Designing a nanobody against a bacterial VOC family protein

The target is a bacterial VOC family protein, possibly one domain of it: MSGKIAWTDLTVADAQSIRDFYSNVVGWEPEAVRMGEYDDFNMVAPGSNEPSAGICHARGSNADLPPVWMIYITVDDLQKSLEECQRLGGKVLKPPRENSQYAVIEDPAGAICTLYQQ

The starting nanobody, numbered sequentially along its chain: QVQLVEYGGGSVQAGGYLRLSCVASGSISSFDLMGWYRQAPGKERELVASIFSDGDTYYADSVKGRFTISRDNAKNTVYLQMNSLKPEDTAVYYCAAFFGGRPDKPYWGQGTQVTVSS

All structures and binding changes here are computational predictions, and none was confirmed by measurement.

The first design mutates the binder's Phe99 to Leu and Tyr107 to His, both in CDR3, and is predicted to be harmless. Neither version settles into a reliable position on the target, so there are no contacts to compare. The starting nanobody remains the reference, the best design so far and the base for each new mutation.

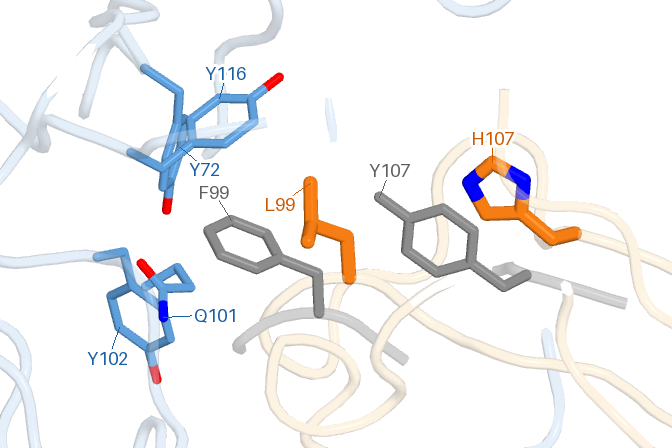
Phe99 to Leu and Tyr107 to His near target Tyr72, Gln101, Tyr102 and Tyr116, with old side chains gray, new ones orange and target residues blue. Each close-up shows one of several predicted models, with close polar atoms joined by dashes; the description keeps to bonds found in a majority of the models.

Mutating Phe99 to Lys and Arg102 to Ile is predicted to be harmful. The pair moves a positive charge along CDR3 and replaces an aromatic ring, but the placement is still uncertain and contacts cannot explain the result. The reference stands.

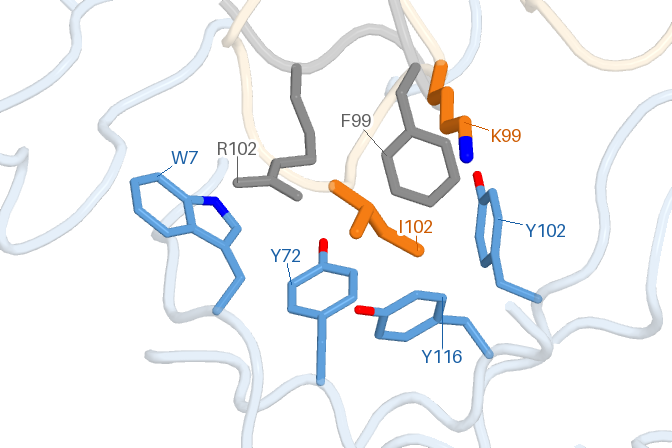
Phe99 to Lys and Arg102 to Ile near target Trp7, Tyr72, Tyr102 and Tyr116, with the old binder overlaid on the new pose.

Phe99 to Tyr with Asp104 to Glu is predicted to be helpful, and this design becomes the reference. The nanobody now has a defined binding position. Its Tyr99 rests against target Tyr116, while its Glu104 packs against target Trp7 and hydrogen bonds to it. Glutamate reaches one carbon farther than aspartate, which may enable that bond, although it also lies near the target's negative Asp9. Either mutation, or both, could be responsible.

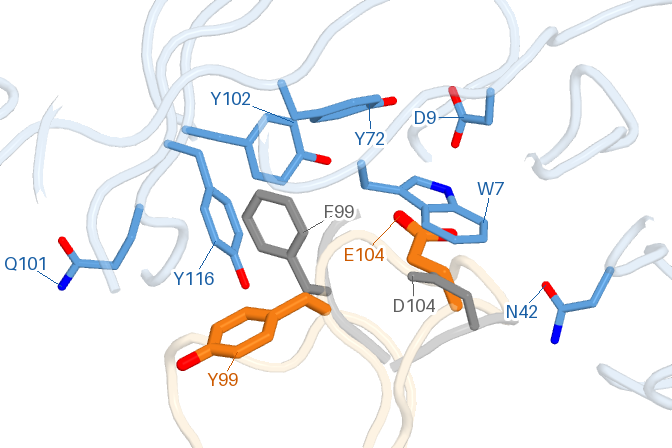
Phe99 to Tyr and Asp104 to Glu among target Trp7, Asp9, Asn42, Tyr72 and Tyr116.

On its own, Arg102 to Ile is predicted to be helpful and is carried forward. The arginine looked well placed, with a salt bridge to target Asp9 and hydrogen bonds to target Thr11, Asn62 and Tyr72. Isoleucine gives these up and nestles against the target's Trp7 and Tyr72 rings. The loop adjusts too: binder Gly101 gains backbone hydrogen bonds to target Asn62 and Tyr72, and Glu104 gains one to target Asn42, while Gly100 and Pro103 lose contacts. A compact hydrophobic group probably suits this aromatic patch better than a charge that is costly to pull out of water.

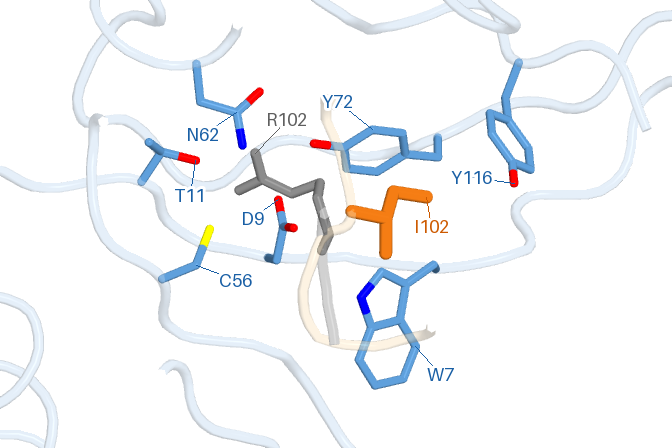
Arg102 to Ile among target Trp7, Asp9, Thr11, Asn62 and Tyr72.

The next design takes Leu33 to Lys in CDR1 and Tyr58 to Asn in CDR2, and is predicted to be very harmful. In the reference, the leucine touches target Met35 and the tyrosine lies over target Gly36 and Glu37. With the mutations, the nanobody has no dependable placement. A charge beside methionine and the loss of a broad ring could each weaken the hold on this target loop.

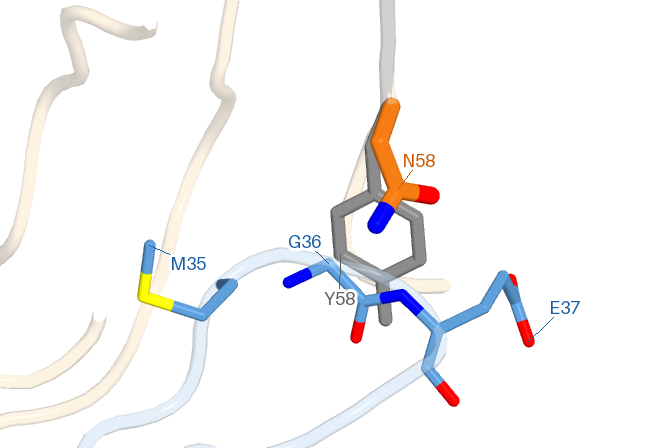
Tyr58 to Asn beside target Met35, Gly36 and Glu37, with the variant overlaid on the earlier pose.

Ser30 to Arg in CDR1, together with Ile102 to Trp, is also predicted to be very harmful. The binder's serine had hydrogen bonded to the backbone of target Glu98, and its isoleucine had fitted against target Trp7 and Tyr72. Both replacements are much larger, so crowding at either site might explain why the binding position becomes uncertain.

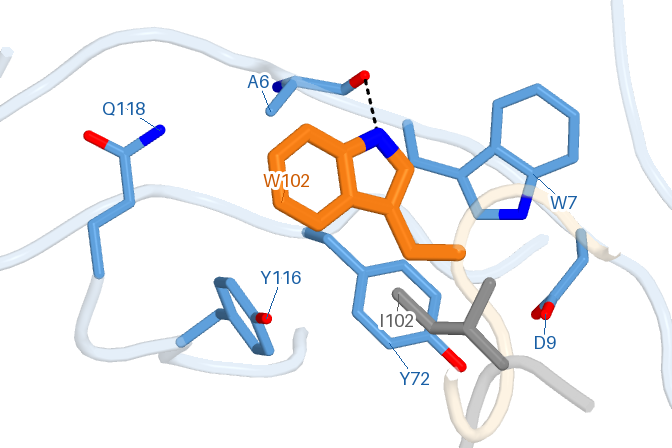
Ile102 to Trp near target Trp7, Asp9, Tyr72 and Tyr116.

For Phe52 to Met in CDR2 with Tyr99 to Lys, the prediction is strongly harmful. In the reference, binder Phe52 packs against target Tyr38, while Tyr99 no longer has a consistent partner on the target. Two rigid rings become flexible chains, and no reliable complex emerges. The visible contact points toward position 52, but this pair cannot separate the two effects.

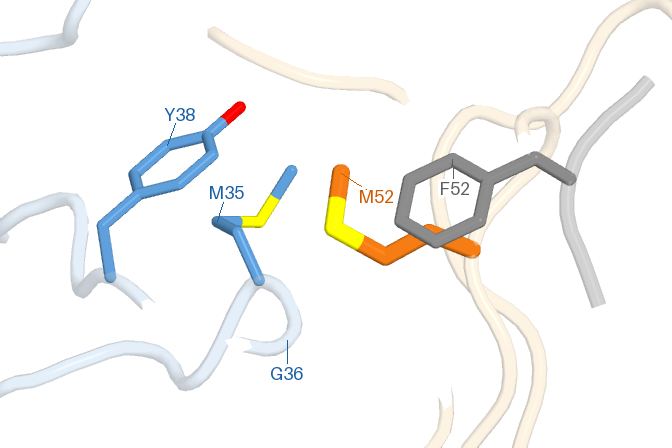
Phe52 to Met beside target Met35, Gly36 and Tyr38.

Tyr99 to Ser alone is predicted to be very harmful, leaving the nanobody without a settled position. The contacts do not explain this, since the tyrosine had no lasting ones with the target. Its ring may support the shape of CDR3, or touch the target only intermittently.

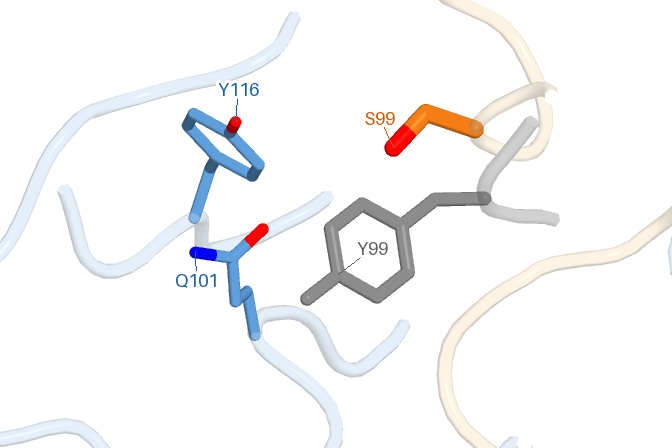
Tyr99 to Ser near target Gln101 and Tyr116.

Returning Tyr99 to Phe is predicted to be harmless. The phenylalanine packs against target Tyr102 and Tyr116, and binder Gly100 regains a backbone hydrogen bond to target Asn62, with no clear net benefit. Read beside the serine result, this suggests that the ring matters and the hydroxyl is dispensable. The reference keeps Tyr99.

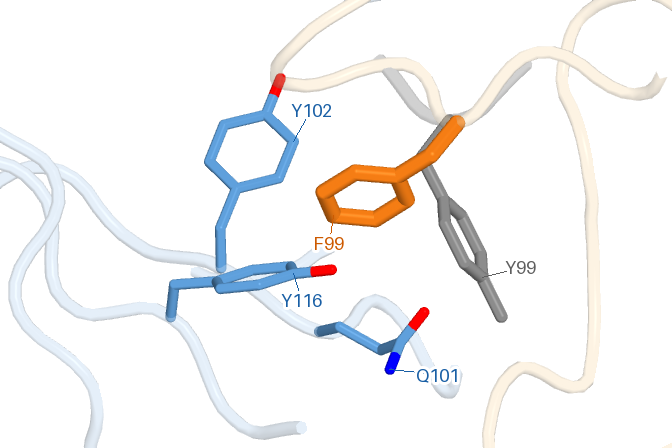
Tyr99 to Phe near target Gln101, Tyr102 and Tyr116.

Glu104 to Phe and Lys105 to Tyr, neighbors in CDR3, are together predicted to be harmful. The glutamate had hydrogen bonded to target Trp7 and, through its backbone, to Asn42, while packing against target Asp9, Asn42 and Gly54. Phenylalanine manages only to touch Trp7. The lysine had also leaned on target Trp7, and tyrosine finds no steady partner. Removing the like charge near Asp9 apparently does not make up for these losses.

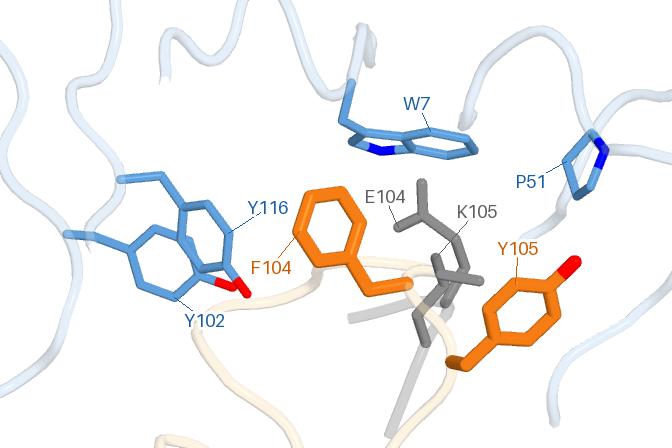
Glu104 to Phe and Lys105 to Tyr near target Trp7, Pro51, Tyr102 and Tyr116, with the old binder overlaid on the new pose.

At the same positions, Glu104 to Asn with Lys105 to Glu is predicted to be severely harmful. The placement that held both original residues against target Trp7 is no longer reliable. Asparagine may be too short to stand in for glutamate, and the charge reversal at 105 may be unwelcome near the target's acidic Asp9 and Asp40.

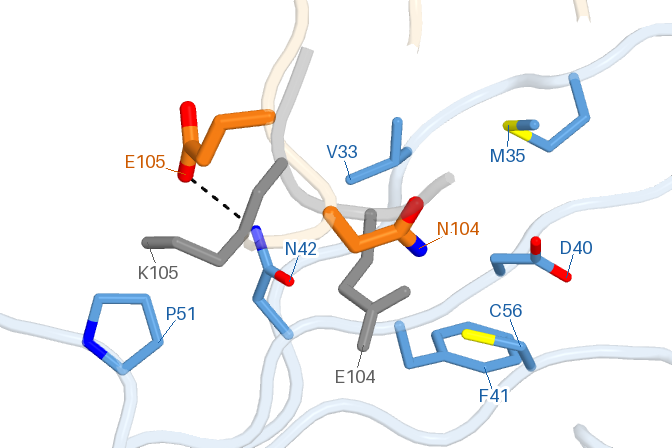
Glu104 to Asn and Lys105 to Glu near target Val33, Asp40, Asn42 and Cys56.

Combining Leu33 to Phe with Gly101 to Ser in CDR3 is predicted to be very harmful. Before, the leucine touched target Met35 and the glycine's backbone bonded to target Asn62 and Tyr72. Afterward, the model cannot place the nanobody with confidence. Serine might disturb the loop's backbone, or phenylalanine might crowd the methionine, and this design alone cannot say which.

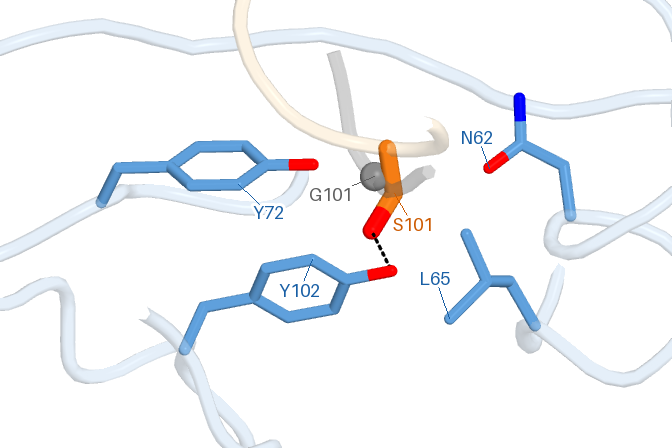
Gly101 to Ser near target Asn62, Leu65, Tyr72 and Tyr102.

Ser30 to Leu with Phe52 to Ile is another pair predicted to be highly harmful, again with no dependable binding position. Leucine lacks the hydroxyl that reached the backbone of target Glu98, and isoleucine lacks the flat face that met target Tyr38. Either loss could matter.

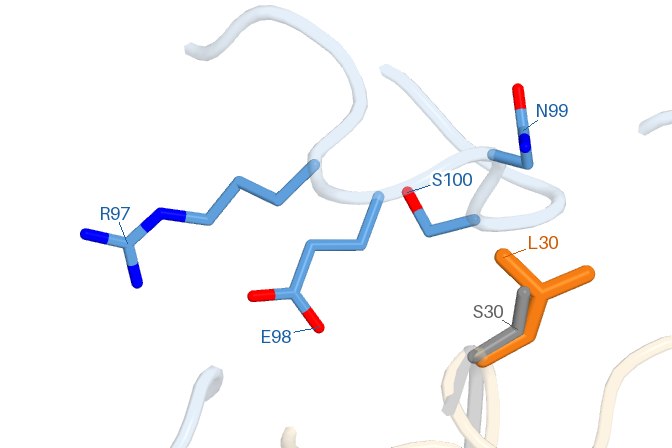
Ser30 to Leu beside target Arg97, Glu98, Asn99 and Ser100, with the variant overlaid on the earlier pose.

Gly101 to Pro is predicted to be helpful and joins the reference. Proline keeps the backbone hydrogen bond to target Tyr72 and adds packing against target Tyr102. It loses the bond to target Asn62, but neighboring Gly100 picks one up, and binder Tyr99 now bonds to the backbone of target Gln101. Proline probably stiffens the loop in a useful shape while offering a nonpolar surface to the tyrosine, two things serine would not do.

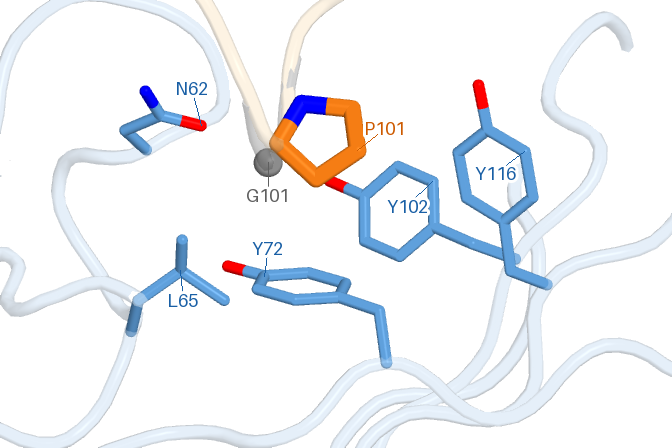
Gly101 to Pro among target Asn62, Leu65, Tyr72, Tyr102 and Tyr116.

Leu33 to Phe, now with Tyr107 to Phe, is predicted to be helpful, giving a new reference. Phe33 packs against target Met35 as leucine did, and the binder's framework Leu47 now joins it. Position 107 has no steady target contact either way. Meanwhile, binder Asp32 lets go of target Ser61, and Tyr99 loses its bond to target Gln101. Aromatic rings pair well with methionine, which could explain the gain, though the two mutations are not separated. Since Phe33 is accepted here, Ser101 looks the likelier problem in the earlier pair.

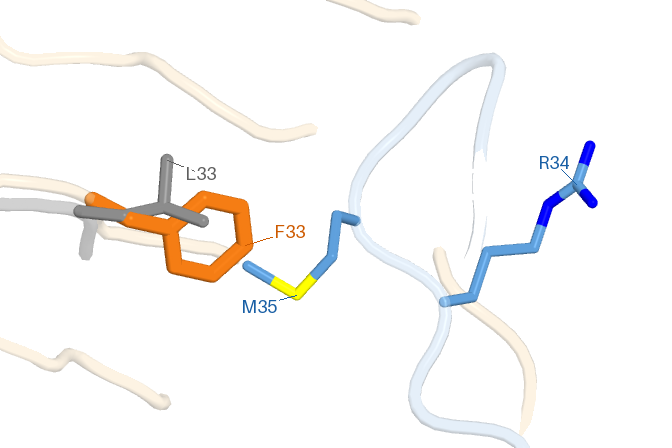
Leu33 to Phe beside target Arg34 and Met35.

Glu104 to Ser is predicted to be very harmful. Serine keeps the hydrogen bonds to target Trp7 and Asn42 and removes the like charge near Asp9, yet loses the packing against target Asp9, Asn42, Gly54 and Cys56. Elsewhere, binder Phe98 and Tyr99 gain contacts, but CDR2 loosens: Ser50 loses its bond to the backbone of target Met35, and Phe52 leaves target Tyr38. Glutamate's value seems to lie in filling this space as well as bonding, so it stays.

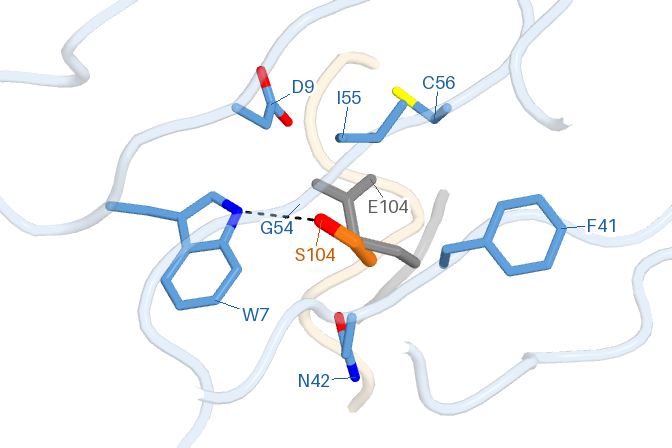
Glu104 to Ser among target Trp7, Asp9, Asn42, Gly54 and Cys56.

The best design overall carries Leu33 to Phe, Phe99 to Tyr, Gly101 to Pro, Arg102 to Ile, Asp104 to Glu and Tyr107 to Phe. It is predicted to bind far better than the start, with a confidently modelled interface: QVQLVEYGGGSVQAGGYLRLSCVASGSISSFDFMGWYRQAPGKERELVASIFSDGDTYYADSVKGRFTISRDNAKNTVYLQMNSLKPEDTAVYYCAAFYGPIPEKPFWGQGTQVTVSS

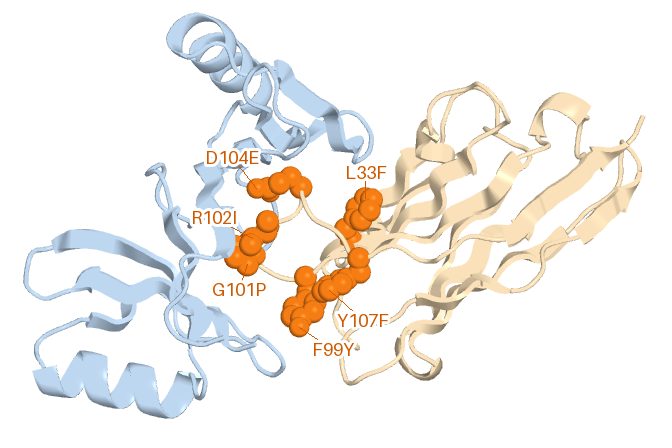
The final complex, with the target pale blue, the binder pale orange and side chains that differ from the start as orange spheres.

The predictions favor a CDR3 that fits closely against the target's aromatic residues. That means proline at binder position 101 against target Tyr72 and Tyr102, a compact hydrophobic residue such as isoleucine at 102 against target Trp7 and Tyr72, and glutamate at 104, bonding to target Trp7 and packing beside Asn42, Gly54 and Cys56. Position 99 does well with either Tyr or Phe, even without steady contacts.

They also favor covering target Met35 and its loop with hydrophobic and aromatic side chains, here binder Phe33, Leu47, Phe52, Tyr58 and Phe98. In the final model, binder Asp32 and Asp56 add salt bridges to target Arg97 and Arg59, though neither was varied.

The clearest things to avoid are serine at binder positions 99 or 104 and arginine at 102, despite its salt bridge. Replacing Ser30, Phe52, Tyr58 or Lys105, or introducing Lys33, Ser101 or Trp102, is also disfavored, with less certainty because each was tried only alongside another mutation.